The target is a transcription regulator PadR N-terminal domain-containing protein.

Target sequence: MTFNTGAALLDAVVLAVVSKEGTYGYKITQDVRSIVEVSESTLYPVLRRLQKDSCLETYDMEFAGRNRRYYKITPNGMIRLDGYRREWKLYRKNIEHVLFGEN

Starting binder sequence: NNQDQEENEREIRRLEGELSKYQTFLAFARRRVESLFRRIQAAGGGDEELIREYEEAKQDYRDIAFFIEDIREEIRERRAAQ

A model of the two together, with the target as the first chain:
Amino acid sequence: MTFNTGAALLDAVVLAVVSKEGTYGYKITQDVRSIVEVSESTLYPVLRRLQKDSCLETYDMEFAGRNRRYYKITPNGMIRLDGYRREWKLYRKNIEHVLFGEN
Amino acid sequence: NNQDQEENEREIRRLEGELSKYQTFLAFARRRVESLFRRIQAAGGGDEELIREYEEAKQDYRDIAFFIEDIREEIRERRAAQ
């Protein structure tokens, strides 16, 4: 998004990234940074909040000889992501109506 | 080439800055764990809300430590590729 990213949109992007495949924290950060300009230190509070909201859960798994903390989306997280998708669809349509006009 | 090396060095410096921020997070998280441990002992070990906060604080500390190691690994990999 070329406009200022709100907290809710960042939550949605993180949930979408994790929903594709469970992965570890730095990889999530790399994937999100490919879409939105954010830092690792900005994303940690997002991951923590989504965990506390029961939208993400963690497990530890060895990769490349090192134990890493993996995140995966929960059923509650999927419900929240679906809500964000519906809200974005309406928001996008409304914004596009103003920016480009209808018809 | 020089542009690729300069970009990599710039990214390393950025990650070192992020690492410094995470090290600050870790210090605060460690202090919170230590504070909650002392409060549990002062309460005689029966305060279940305090125990739950303590377990959560320990989890936060470990999460931050995992991120630090991920960032350190990325820095090491970028330096080795120079």

All structures and outcomes here come from computational prediction, not from experiment.

## Step 1: positions 22 and 70

Swapping Y to H at binder position 22 and D to I at position 70 is predicted to be strongly deleterious. In the starting design, the first incumbent, Y22 on helix 1 lies against target E40, S41 and Y44, while D70 on helix 2 forms salt bridges with target R66 and R68. The variant cannot be placed reliably, perhaps because histidine covers less surface and isoleucine cannot pair with arginine.

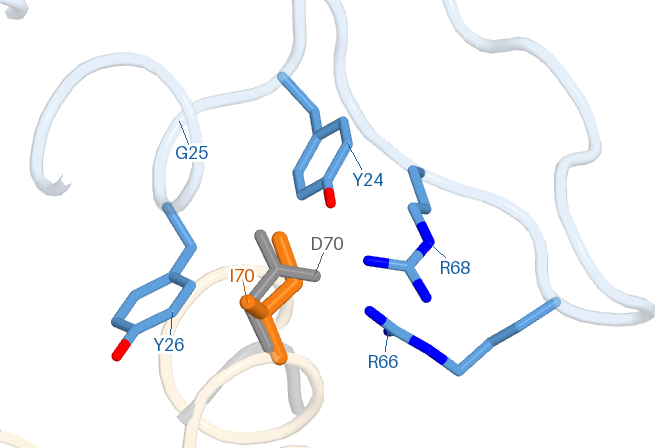
D to I at position 70, overlaid on the earlier pose near target Y24, Y26, R66 and R68, with the old side chain gray, the new one orange and target residues blue. These views use one predicted model apiece and draw its polar contacts as dashes; the text goes by what most predictions agree on, which may be fewer bonds.

## Step 2: positions 67 and 70

With F to V at position 67 and D to F at position 70, computed binding goes down sharply. Binder F67 rests on target G25, Y44 and L47, whereas the smaller valine reaches only Y44. The binder adopts a different pose, with F70 occupying that patch and the aspartate's salt bridges gone.

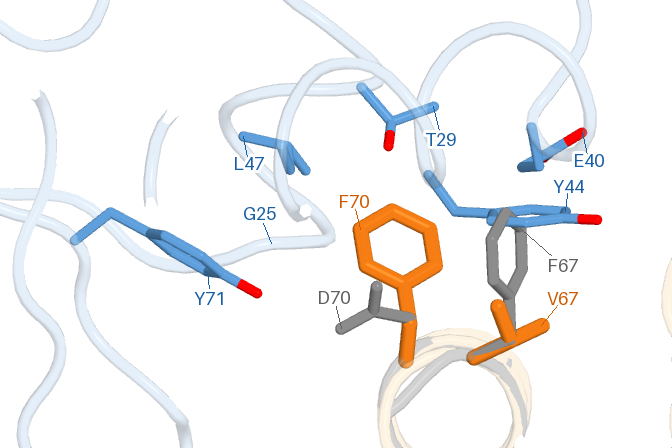
D to F at position 70 and F to V at position 67 near target G25, E40, Y44 and L47, with the old binder overlaid on the new pose.

## Step 3: positions 67 and 74

The variant with F to Y at position 67 and E to F at position 74 ranks worse. Binder Y67 keeps target G25 and Y44 but loses L47, suggesting that a hydroxyl suits this nonpolar spot poorly. F74 retains the contact with target Y26 and adds Q30, and binder E73 gains salt bridges, without a net benefit.

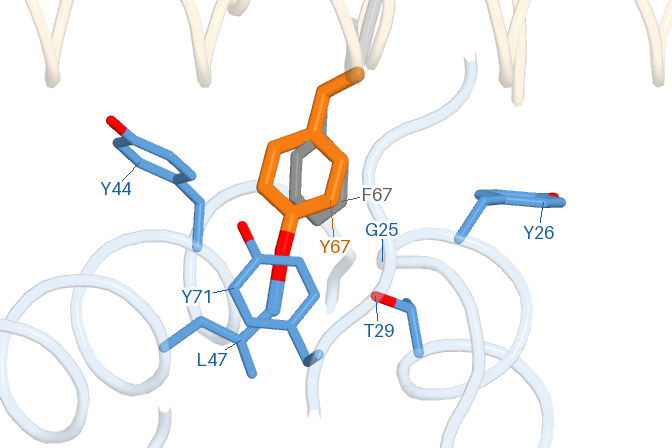
F to Y at position 67, with target G25, Y44 and L47.

## Step 4: positions 63 and 70

Predicted affinity decreases greatly with D to H at position 63 and D to E at position 70. No dependable pose emerges. Histidine gives up the charge that binder D63 pairs with target R69, and glutamate, although still acidic, may be too long for the site beside target Y24 and Y26.

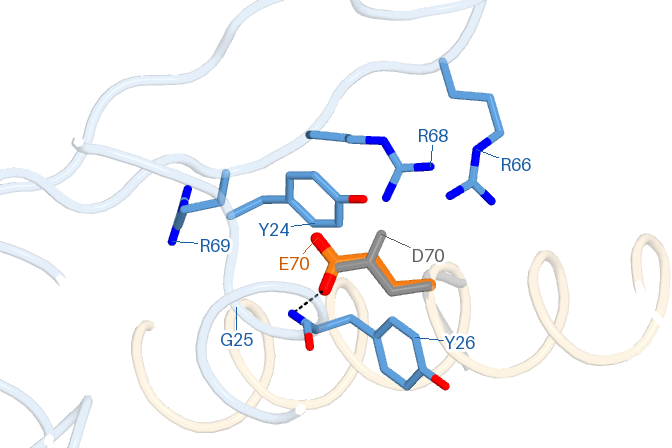
D to E at position 70, with target Y24, Y26, R66 and R68.

## Step 5: positions 14 and 62

Swapping R to G at position 14 and R to K at position 62 is expected to reduce affinity. Binder R14 sits near the like-charged target R33 but forms a salt bridge with target E40. Glycine makes no lasting contact and may also weaken the helix. K62 only grazes target R69, easing the arginine's likely repulsion there.

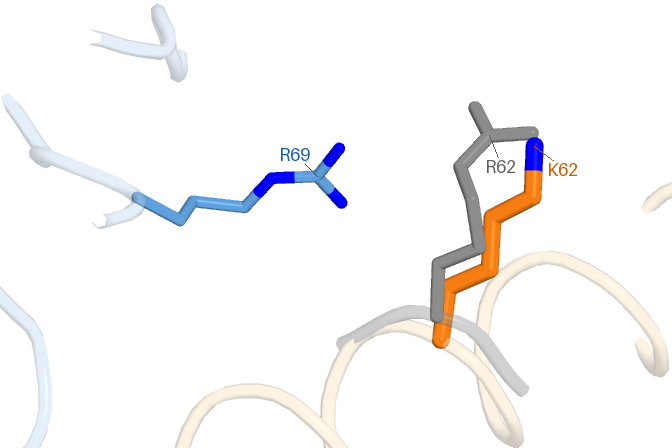
R to K at position 62, beside target R69.

## Step 6: positions 60 and 70

D to P at position 60, together with D to Y at position 70, ranks far worse. The model finds no reliable arrangement. Both swaps remove acids that pair with target arginines, R48 in the case of binder D60, and proline probably distorts helix 2.

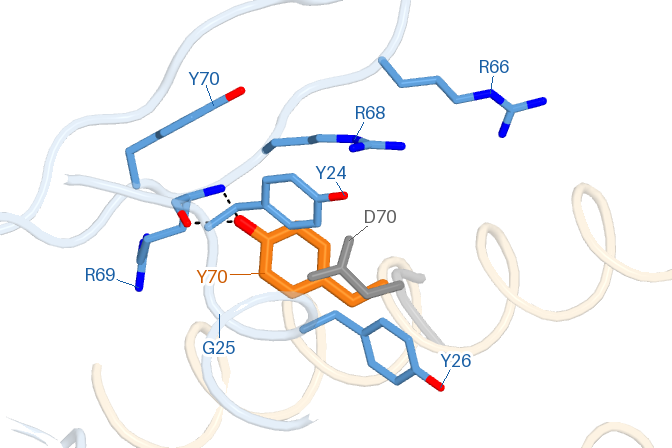
D to Y at position 70, with target Y24, Y26, R66 and R68.

## Step 7: positions 14 and 21

The combination of R to Y at position 14 and K to H at position 21 is predicted to be neutral. Binder Y14 loses the salt bridge but lies against target R33 and E40, hydrogen bonding to the former and to the latter's backbone, which may be an even trade. H21 touches target S41 as the lysine does. The incumbent stays.

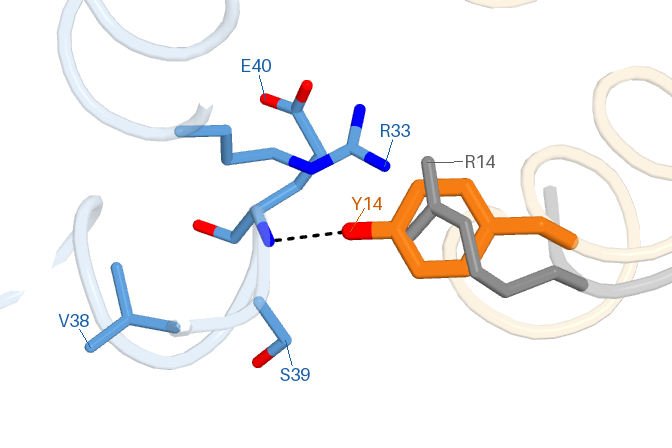
R to Y at position 14, with target R33 and E40.

## Step 8: positions 15 and 67

Computed binding goes down steeply with L to E at position 15 and F to H at position 67. Binder E15 replaces packing against target Y26 with a hydrogen bond, and H67 keeps Y44 but loses G25 and L47. Binder R14 also loses its salt bridge. Polar side chains seem to be poor substitutes for this nonpolar packing.

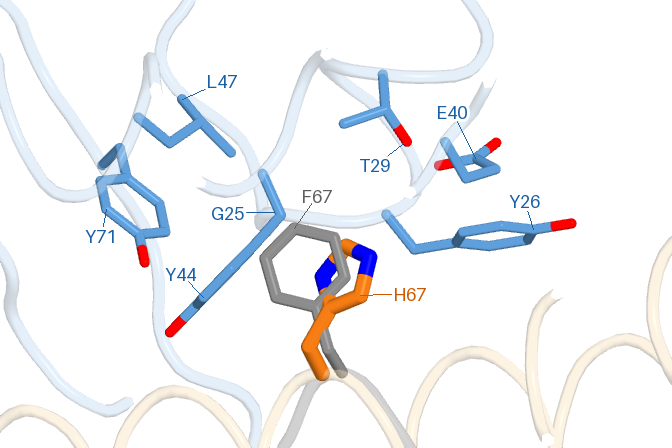
F to H at position 67, with target G25, Y44 and L47.

## Step 9: positions 14 and 69

R to Q at position 14 with E to R at position 69 is expected to reduce affinity greatly. The binder's placement becomes uncertain. Glutamine cannot form a salt bridge with target E40, and the new arginine could repel target R66, which binder E69 only brushes.

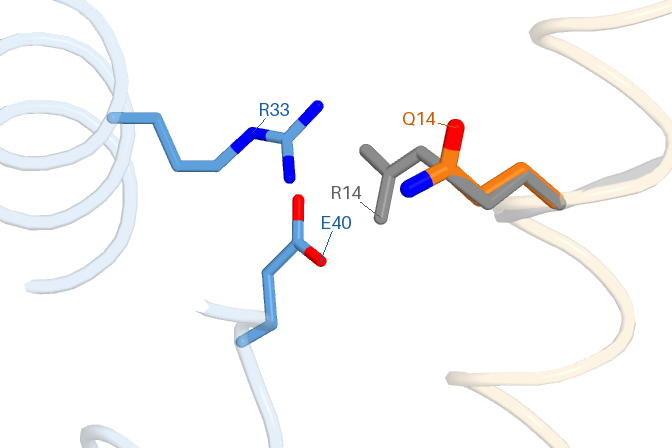
R to Q at position 14, overlaid on the earlier pose near target R33 and E40.

## Step 10: positions 59 and 63

With Q to I at position 59 and D to N at position 63, predicted affinity increases greatly. Binder Q59 scarcely meets the target, whereas I59 rests against target R48. N63 exchanges the salt bridge to target R69 for hydrogen bonds with Y44, Q51 and R69, and also packs against Y44. An amide both donates and accepts hydrogen bonds, which may suit this mixed polar site, although neither swap is tested alone. Binder D60 gains a hydrogen bond to target Y44. Both swaps enter the incumbent.

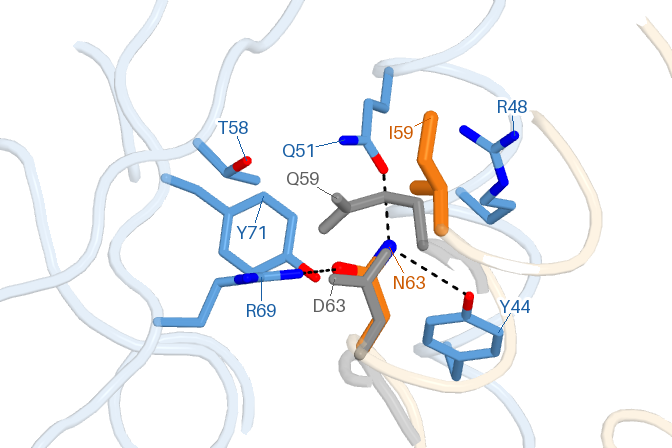
D to N at position 63 and Q to I at position 59, with target Y44, R48, Q51 and R69.

## Step 11: positions 11 and 60

Swapping E to K at position 11 and D to N at position 60 ranks worse than the new incumbent. Binder N60 loses the aspartate's hold on target R48 and only skims Y44. K11 has no stable contact, but it puts positive charge where the glutamate approaches target R33. Either change could be responsible.

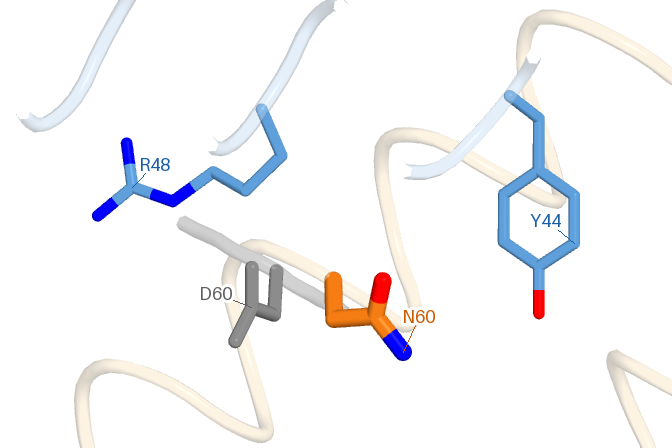
D to N at position 60, with target Y44 and R48.

## Step 12: positions 66 and 73

F to Q at position 66 and E to Q at position 73 are jointly predicted to be deleterious. Binder F66 spreads across target D60, N67, R68 and R69. Q66 hydrogen bonds to N67 and still touches the arginines, but loses target D60. Q73 hydrogen bonds to target R66, while binder D70 loses its salt bridge there. The new bonds apparently do not repay these losses.

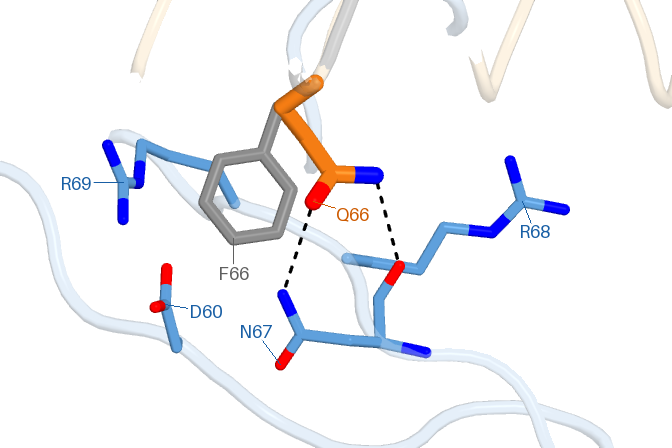
F to Q at position 66, with target D60, N67, R68 and R69.

## Step 13: positions 18 and 67

Computed binding goes down markedly with E to K at position 18 and F to Y at position 67. Binder E18 hydrogen bonds to the side chain and backbone of target S41, despite the nearby acid E40. K18 trades these bonds for a salt bridge with E40, and binder R14, K21 and Y22 lose contacts. Y67 shifts from target Y44 and L47 toward Y26 and T29. Both helices thus appear less well seated.

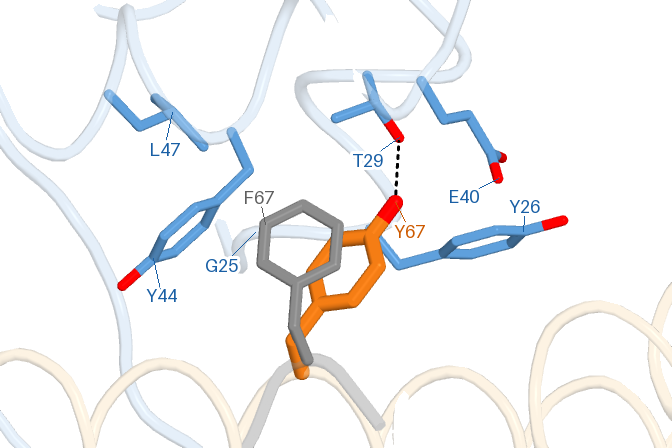
F to Y at position 67, with target Y26, T29, Y44 and L47.

## Step 14: positions 56 and 66

Predicted affinity decreases with E to D at position 56 and F to E at position 66. Binder D56 preserves the salt bridge that E56 makes with target R48 in the incumbent. E66 barely reaches the residues that the ring covers, so lost packing is the likelier cause, even with target arginines nearby.

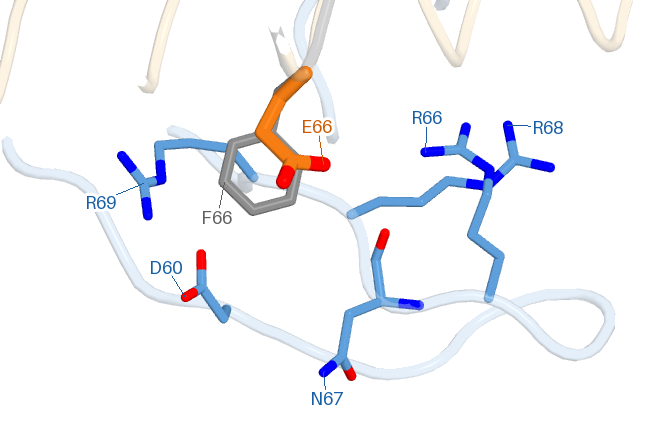
F to E at position 66, with target D60, N67, R68 and R69.

## Step 15: positions 18 and 67

E to K at position 18 plus F to K at position 67 is predicted to be highly deleterious. No trustworthy pose results. The swaps remove the glutamate that bonds to target S41 and put a charge where the ring meets target Y44 and L47, both plausible penalties.

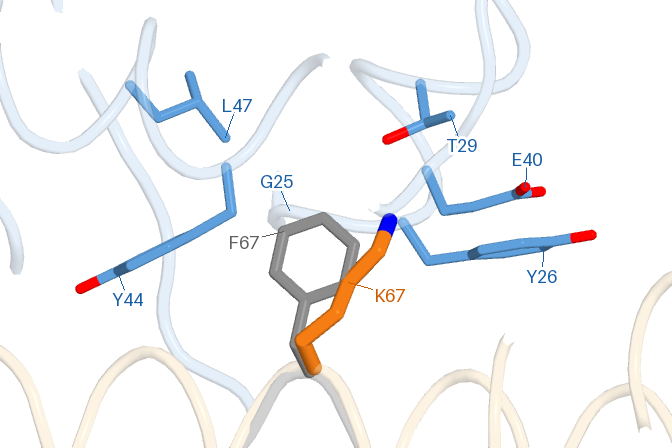
F to K at position 67, overlaid on the earlier pose near target G25, Y44 and L47.

## Step 16: positions 18 and 62

Pairing E to K at position 18 with R to K at position 62 ranks far worse. Binder K18 touches target E40 without a salt bridge and loses the bonds to S41, while binder D70 loses its pairing with target R66. Position 62 stays at the fringe of the interface, so position 18 is the more probable cause.

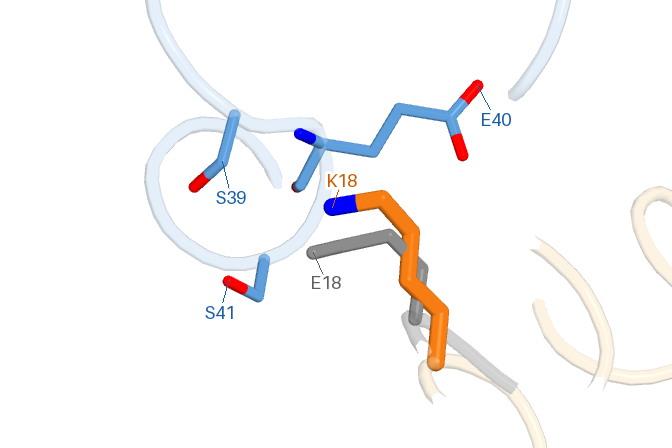
E to K at position 18, with target S39, E40 and S41.

## Step 17: positions 60 and 71

Swapping D to N at position 60 and I to L at position 71 is expected to enhance affinity. Binder N60 gives up the salt bridge but stays against target R48 and adds a backbone hydrogen bond with Y44. L71 packs against target Y26, as isoleucine does. Binder F67 gains target T29, while I59 loses target R48 and D70 loses target R68. Since N60 also appears in the lower-ranked step 11, its effect may depend on the accompanying swap, and the contacts do not settle the credit. Both swaps are carried forward.

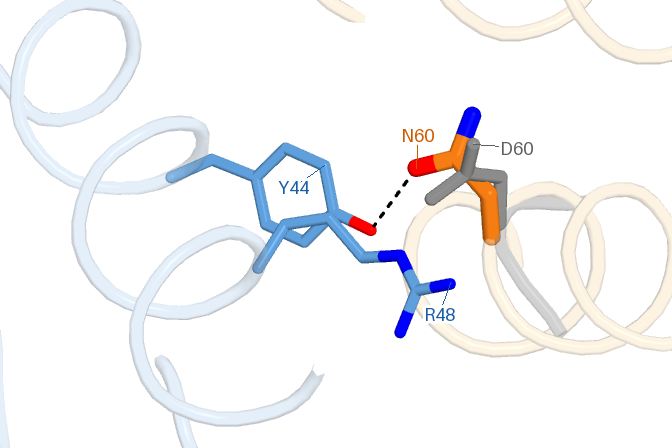
D to N at position 60, with target Y44 and R48.

## Step 18: positions 62 and 70

With R to L at position 62 and D to N at position 70, computed binding goes down substantially. The complex cannot be modelled with confidence. Binder R62 hardly touches the target, so losing the salt bridge between binder D70 and target R66 is the more plausible explanation.

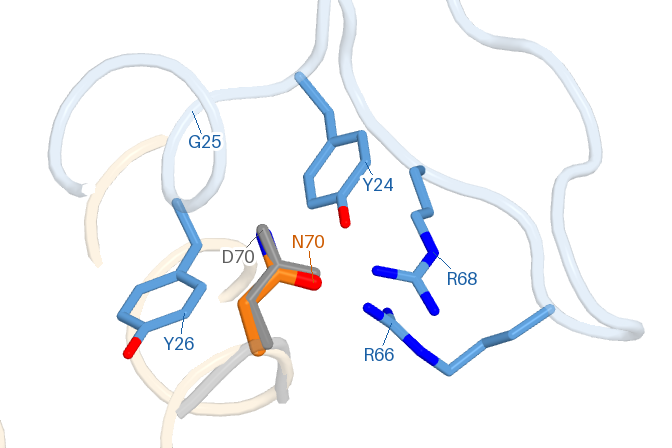
D to N at position 70, overlaid on the earlier pose near target Y24, Y26, R66 and R68.

## The resulting design

The best design is the incumbent from step 17, carrying I59, N60, N63 and L71. It ranks far better than the start, and its interface is confidently predicted.

Final binder sequence: NNQDQEENEREIRRLEGELSKYQTFLAFARRRVESLFRRIQAAGGGDEELIREYEEAKINYRNIAFFIEDLREEIRERRAAQ

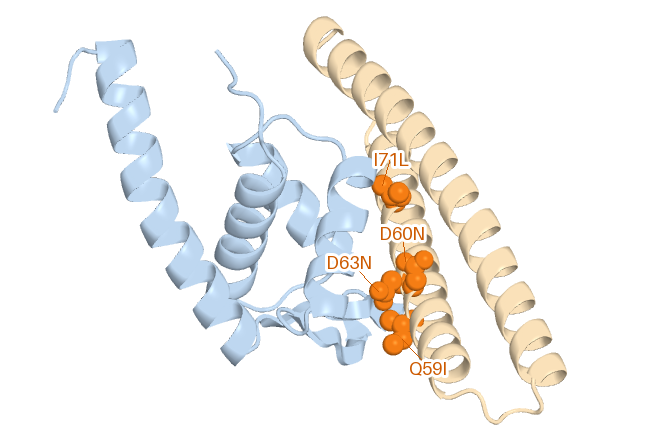
The final complex, with the target pale blue, the binder pale orange and side chains that differ from the start as orange spheres.

Because swaps come in pairs, preferences at single positions remain inferences. On binder helix 2, the predictions favor phenylalanine at position 67, over target G25, Y44 and L47, and at position 66, across target N67 to R69. They favor aspartate at position 70, beside target R66: every variant replacing it ranks far worse, even with glutamate or asparagine. Asparagine at position 63, bonding to target Y44, Q51 and R69, is favored together with isoleucine at 59, and asparagine at 60 together with leucine at 71.

On helix 1, the predictions favor glutamate at position 18 for hydrogen bonds to target S41, and the best design retains Y22 against target Y44 and L15 against target Y26. Position 14 appears to accept arginine or tyrosine, both of which engage target E40. The changes to avoid are smaller or more polar replacements for either phenylalanine, any departure from D70, lysine at position 18 and proline within helix 2.